The target is a bacterial glutaredoxin, with the sequence: MSTTHEKIDQIVKGHPVVLFMKGTAQFPMCGFSGRAIQILKACGVDKPHTVNVLEDDEIRQGIKDYANWPTIPQLYVKGEFIGGSDIMMEMYQSGELQPLLAA

The starting design is a 93-residue minibinder: ELFKLPKPVKNKEDIEYLRKMAKKKRKSEEEYEKLFKIFSKMLGIPVEELREMYRNNGSLNFFGEDDKEEIEYFKKEYGFSDEVIEILKEFGQ

Structure prediction before any mutation:
């Protein structure tokens, strides 16, 4: 496990809701990251812990290896990888995402 | 419509419109609104969010040069062609 993986592991386990994204919650830099923020807002999560991968190339690449998932954004809830924006969209529509975030 | 999964544009008129707009340096408000509708159908992002992002950033920023893994995911999982990907990259700047 690399030092980057240890840092990611500490981040995802240290906060109940973590979103790795392009940009910030206030100023998303990618439409998919912006979509993820809006989904969280619709689920009642207005201030998730966000990590702007555009500021750290090692985290940007490391997060893809950490969960073996190729896209950004990536959502983690209670240390568990949930998915990217497309999975979040699907889970929100099905009603599966909301209870995970409310607990 | 709240959320839809991405899917490729197959409508011939929409594809031709995307090609035309990708070459055009300046676009009217009406031209942008039609683009937002096509992008919304293709990417599953509401028109209102696309309009707001464009207003705030001056671009939609879907794919850039460092998004190879993301691009391959969209091509494999949703069937996006290389042409559509290149068009989306053009509207990201």
């Amino acid at each position: 496990m690399s030092t980057t993986h240890e840092k990611i592991d500490q981040i995802v386990k240290g906060h109940p809701v973590v979103l790795f994204m392009k940009g910030t919650a206030q100023f998303p830099m990618c439409g998919f990251s912006g979509r993820a923020i809006q989904i969280l807002k619709a689920c009642g999560v207005d201030k998730p812990h966000t990590v702007n991968v555009l500021e750290d190339d090692e985290i940007r690449q490391g997060i893809k290896d950490y969960a073996n998932w190729p896209t950004i954004p990536q959502l983690y809830v209670k240390g568990e990888f949930i998915g990217g924006s497309d999975i979040m969209m699907e889970m929100y529509q099905s009603g599966e995402l909301q209870p995970l975030l409310a607990a | 419509e709240l959320f839809k999964l991405p899917k490729p544009v197959k409508n011939k008129e929409d594809i031709e419109y995307l090609r035309k707009m990708a070459k055009k340096k300046r676009k009217s408000e009406e031209e942008y609104e039609k683009l937002f509708k096509i992008f919304s159908k293709m990417l599953g992002i509401p028109v209102e969010e696309l309009r707001e992002m464009y207003r705030n950033n001056g671009s939609l920023n879907f794919f850039g040069e460092d998004d190879k893994e993301e691009i391959e995911y969209f091509k494999k999982e949703y069937g996006f062609s290389d042409e559509v990907i290149e068009i989306l990259k053009e509207f990201g700047q």

The site centres on target residues P28 to F32, where a loop with exposed backbone runs into a helix. On one side lie the target's R35, Q38 and I39. On the other are its basic K22, R60 and K64, with its W69 to I72 loop and D86 nearby. No experiments are involved here: all structures and binding outcomes are computational predictions. Each candidate is made from, and compared with, the best design so far, called the parent sequence.

## Candidate 1: E69P

Binder E69, in helix 4, forms a salt bridge with target K64. There is reason to expect that E69P weakens binding. The proline rests against target P70 but cannot pair with a lysine. The lost charge is a likely cause, and proline may also strain the helix.

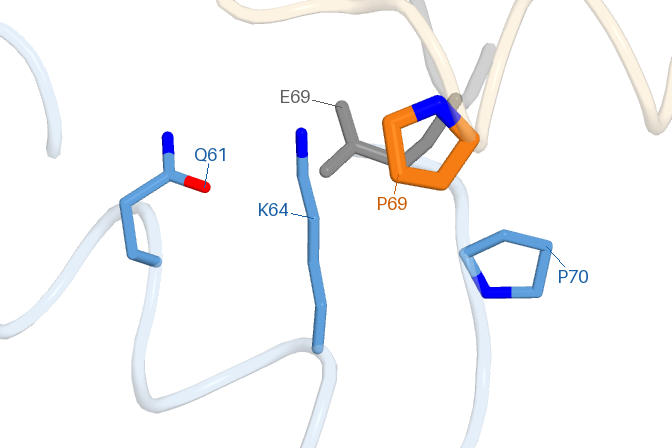
E69P beside target Q61, K64 and P70, with the old side chain gray, the new one orange and target residues blue. In every panel, a dashed line is a polar contact in that particular model; the text counts only contacts that most of the models share.

## Candidate 2: Y73F

Binder Y73, in helix 4, lies against target W69, P70, T71 and D86, and hydrogen bonds to D86. The predicted result of Y73F is a large loss of binding relative to the parent sequence. The candidate cannot be placed reliably on the target. Since only a hydroxyl is removed, its bond to D86 is probably important.

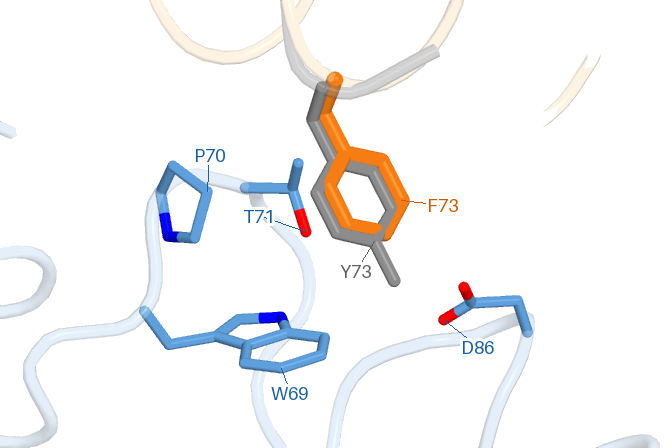
Y73F with target W69, P70, T71 and D86.

## Candidate 3: M53W

Binder M53, in helix 3, sits against target C30 and G31. M53W likely makes a far looser binder. No dependable complex emerges, so the new contacts are unknown. A rigid indole may not fit where flexible methionine lies close to the target backbone.

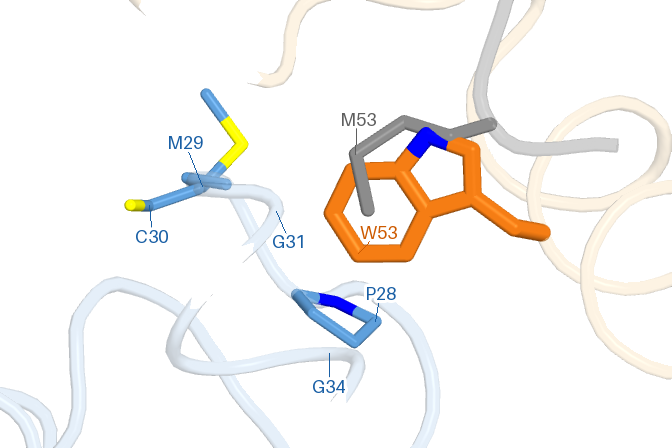
M53W with target P28 to G31 and G34.

## Candidate 4: I45E

Binder loop residue I45 touches target G31 and F32. Modelling suggests that the binder loses affinity upon I45E. Its position becomes uncertain, plausibly because a carboxylate would have to shed water against a nonpolar patch.

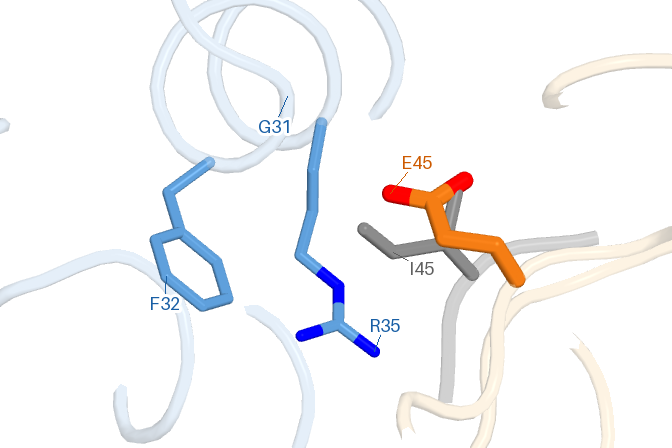
I45E near target G31, F32 and R35.

## Candidate 5: Y78M

Binder Y78, in helix 4, leans on target D86 and hydrogen bonds to it. Y78M is expected to make binding much weaker, and it yields no trustworthy bound structure. Methionine lacks both ring and hydroxyl. Together with Y73F, this suggests that D86 is best met by both tyrosines.

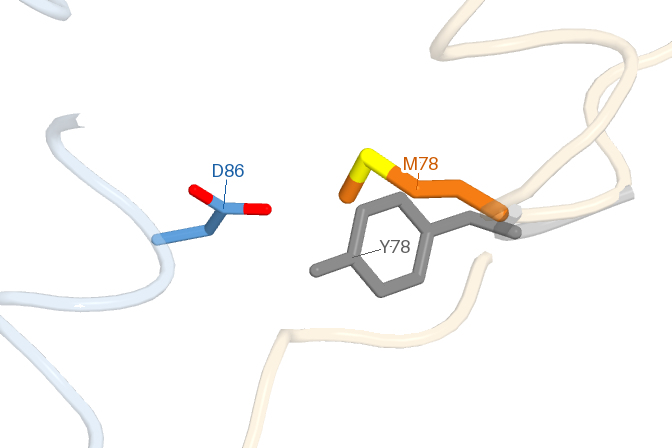
Y78M laid onto the parent sequence's pose, beside target D86.

## Candidate 6: E65D and D66T

In the binder loop before helix 4, E65 has no consistent target contact, and D66 only grazes target R60 and K64. For the double mutation, the computed result is a gain in binding.

D65 forms a salt bridge with target R60 and backbone hydrogen bonds with K22 and R60, while T66 stays marginal. Binder N61 and F62 also gain contacts with target G31, although binder L2 and P46 lose theirs with target R35. The shorter acid may suit the basic patch, but neither mutation is tested alone. Both enter the parent sequence.

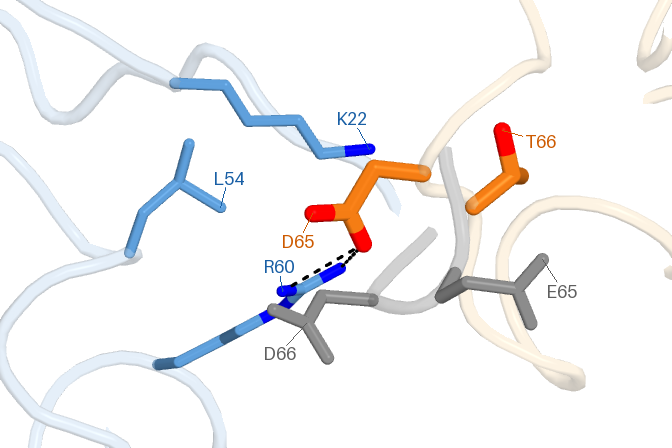
E65D and D66T with target K22, L54 and R60, the old binder laid onto the new pose.

## Candidate 7: L5K

L5, in the binder's N-terminal loop, now just brushes target E90. L5K likely leaves binding neither tighter nor looser. The lysine finds no lasting partner, so a nearby opposite charge does not guarantee a salt bridge. The parent sequence keeps L5.

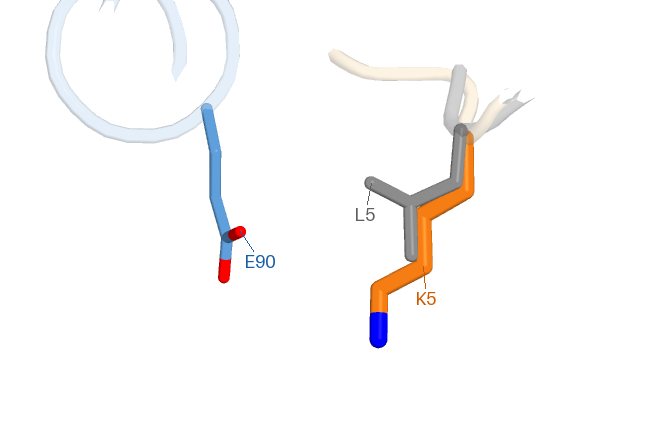
L5K near target E90.

## Candidate 8: D67Y and F74I

Binder loop residue D67 forms salt bridges with target R60 and K64, while binder F74, in helix 4, meets target F32. Modelling suggests a steep fall in affinity when both are mutated, with no clear docking arrangement. Losing the charge, the aromatic contact or both could be responsible.

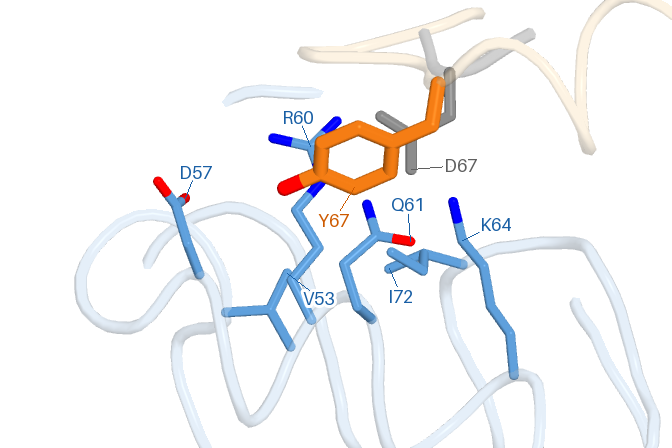
D67Y laid onto the parent sequence's pose, near target residues including R60, Q61 and K64.

## Candidate 9: L50F and F74Y

Binder L50, in helix 3, makes no regular target contact, whereas binder F74 touches target F32. There is reason to expect weaker binding from this pair. Y74 still meets F32, but binder E49 loses its salt bridge to target R35 and the N-terminal contacts rearrange. The hydroxyl may be poorly accommodated, or F50 may disturb helix 3; the two effects cannot be separated.

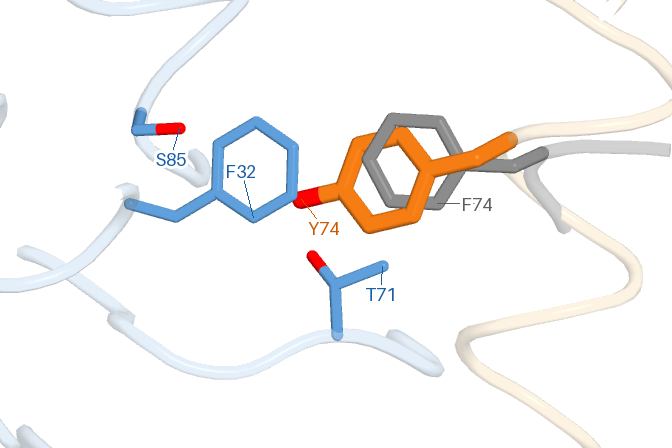
F74Y with target F32, T71 and S85.

## Candidate 10: F3E

F3, in the binder's N-terminal loop, lies across target R35, M89, Y92 and Q93, with a backbone hydrogen bond to Q93. The predicted result of F3E is a gain in binding over the parent sequence. E3 holds no stable contact, while binder I45 now reaches target R35. The contacts do not readily explain the gain. F3E is carried forward.

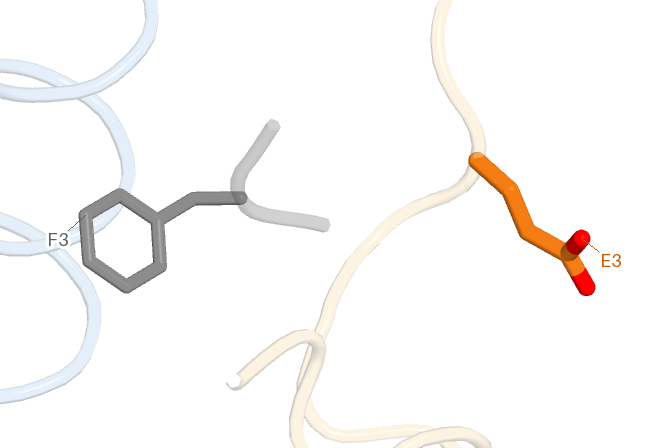
F3E, with the old binder laid onto the new pose and no target residue close enough to draw.

## Candidate 11: M53V

Binder M53 now touches only target G31. M53V likely makes a much looser binder. Valine has no steady hold on the target, and the binder shifts. This side chain is probably too short to reach G31, and its β-branching is also less suited to a helix.

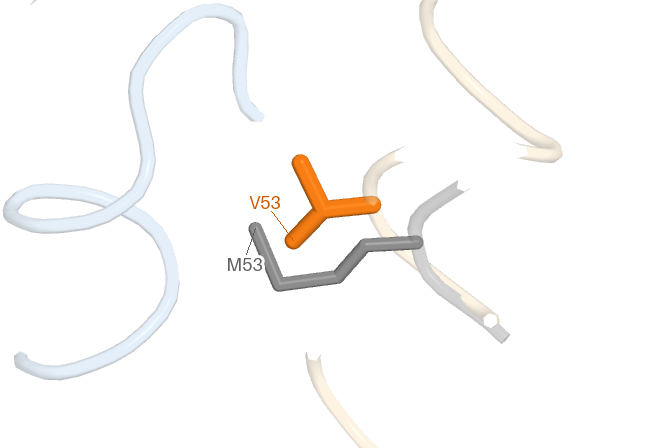
M53V, with the old binder laid onto the new pose and no target residue within drawing range.

## Candidate 12: E70D and F74I

Binder E70, in helix 4, forms salt bridges with target K22 and R60, touches T71 and hydrogen bonds to the I72 backbone. Binder F74 rests on target F32. Modelling suggests that these mutations cost a great deal of affinity. The binder docks differently, with D70 keeping only target K22 and I74 moving to target M29. Aspartate may be too short for glutamate's network, although F74I, shared with candidate 8, could also be responsible.

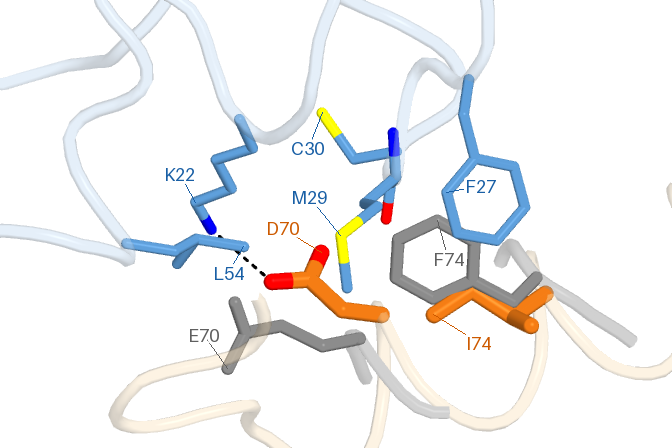
E70D and F74I with target K22, F27, M29, C30 and L54, the old binder laid onto the new pose.

## Candidate 13: L43V

Binder L43, in helix 2, is another neighbour of target F32. L43V is expected to weaken binding. Valine still touches F32, but the binder shifts and its N61 loses hydrogen bonds to target M29 and G31. Keeping the contact with a shorter side chain may pull the rest of the interface out of position.

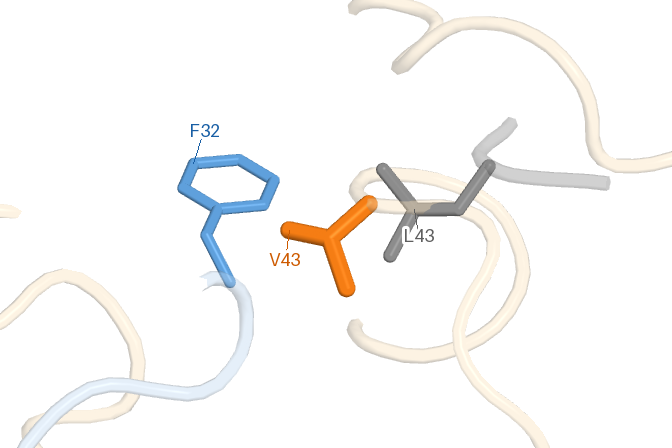
L43V beside target F32.

## Candidate 14: N61V and E69Y

Binder loop residue N61 hydrogen bonds to the backbone of target M29 and, through its own backbone, to G31. Binder E69 pairs with target K64. The computed result for this candidate is a large loss of binding. V61 keeps the G31 bond and touches target M29 and C30, while Y69 only skims target Q61, K64 and P70. Giving up a hydrogen bond and a salt bridge together probably explains the loss.

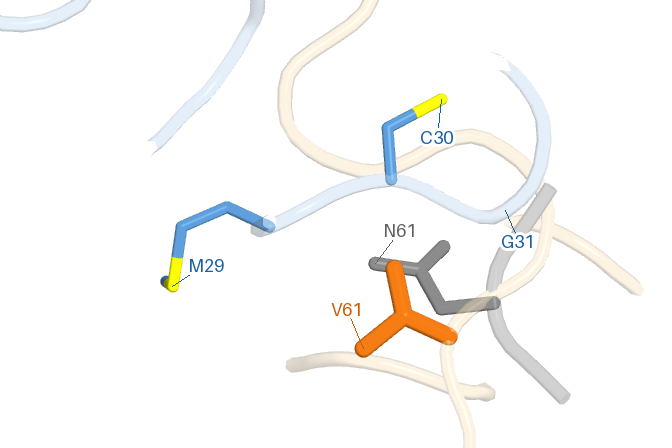
N61V with target M29, C30 and G31.

## Candidate 15: M53Y

This mutation puts a phenol in place of binder M53, which contacts target G31. M53Y likely makes a looser binder, though the drop is smaller than with tryptophan or valine. Y53 touches target C30 and G31 and hydrogen bonds to the G31 backbone, but binder Y78 loses its packing against target D86. Accommodating the ring may spoil the fit elsewhere.

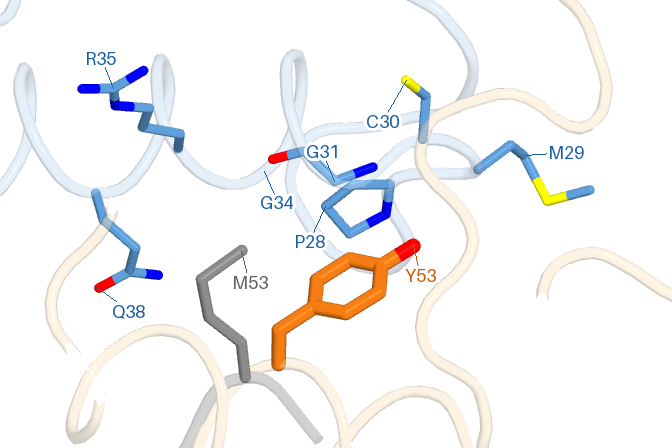
M53Y with target P28 to G31, G34, R35 and Q38.

## Candidate 16: D65P and T66D

Binder D65 has a salt bridge to target R60 and backbone hydrogen bonds with K22 and R60, which binder T66 scarcely reaches. Modelling suggests a severe loss of affinity upon these mutations, and no convincing complex forms. Position 66 merely returns to its starting residue, so suspicion falls on proline, which lacks both the charge and a backbone NH. It is not tested alone, however.

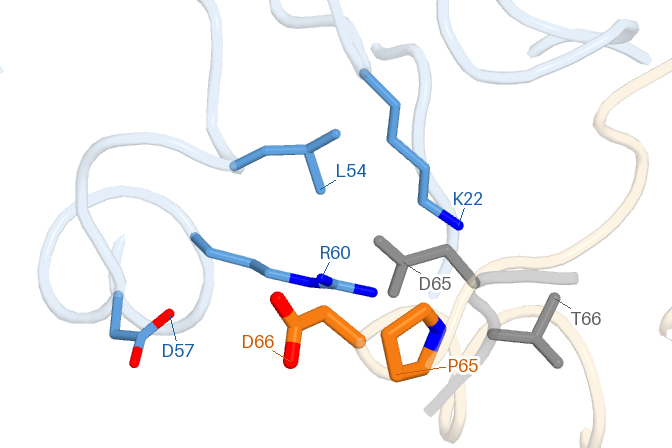
D65P and T66D laid onto the parent sequence's pose, with target K22, L54, D57 and R60.

## Candidate 17: N61K

Binder N61, with its hydrogen bonds to target M29 and G31, is here mutated alone. There is reason to expect that N61K makes binding far weaker. Lysine makes only glancing contact with target M29 and C30, and binder F62 comes away from target F32. As with valine, the likely problem is that it cannot reproduce the compact polar fit of asparagine.

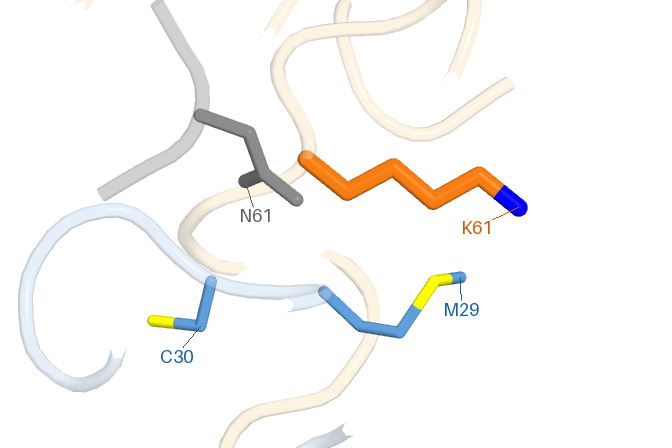
N61K beside target M29 and C30.

## Candidate 18: E49V

Binder E49, in helix 3, forms a salt bridge with target R35. The predicted result of E49V is a large gain in binding over the parent sequence.

V49 nestles against target G34, R35 and Q38, and binder L2 settles onto target Q38, I39 and Y92. Binder N61 loses its bonds to target M29 and G31, while binder F62 now meets G31 through a backbone hydrogen bond instead of packing. An exposed salt bridge competes with water and can be worth little, so a small nonpolar residue lying close against the helix may offer more. E49V is kept.

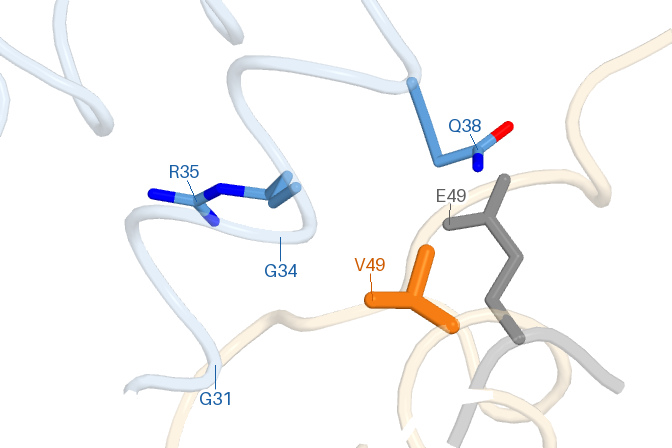
E49V with target G31, G34, R35 and Q38, the old binder laid onto the new pose.

## What this target wants

The best design overall is candidate 18, which carries F3E, E49V, E65D and D66T. Its interface is modelled with confidence, and it is predicted to bind far better than the starting design.

Its sequence is: ELEKLPKPVKNKEDIEYLRKMAKKKRKSEEEYEKLFKIFSKMLGIPVEVLREMYRNNGSLNFFGDTDKEEIEYFKKEYGFSDEVIEILKEFGQ

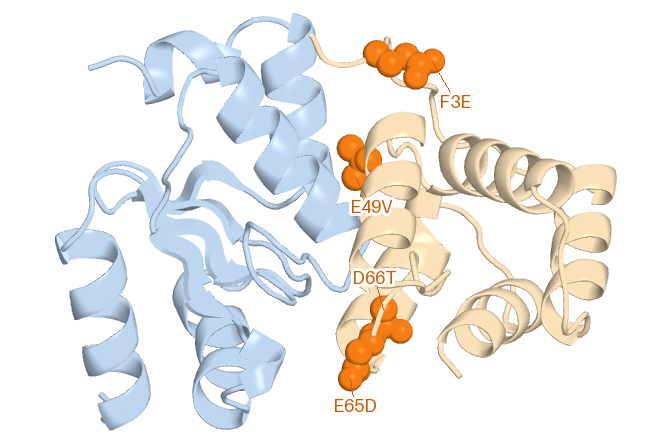
The final complex, with the target pale blue, the binder pale orange and the side chains that differ from the start as orange spheres.

At the centre, the predictions favor nonpolar binder side chains: L43, I45 and F74 around target F32, flexible M53 against target C30 and G31, and compact V49 against the helix bearing target R35. They disfavor an acid at binder position 45, a shorter residue at 43, and valine or a bulky ring at 53.

Facing target K22, R60 and K64, they favor acids at binder positions 65, 67, 69 and 70, though much of that evidence comes from paired mutations. Candidates that put proline or tyrosine in this group, or shorten E70, all fare worse. Target D86 is best served by the hydroxyls of binder Y73 and Y78.

Beside the backbone of target M29, asparagine is the preferred residue among those tried at binder position 61, even though its hydrogen bonds are absent from the final model. The binder's N-terminal loop is more forgiving: position 5 tolerates lysine, and position 3 is predicted to do better with glutamate than with phenylalanine.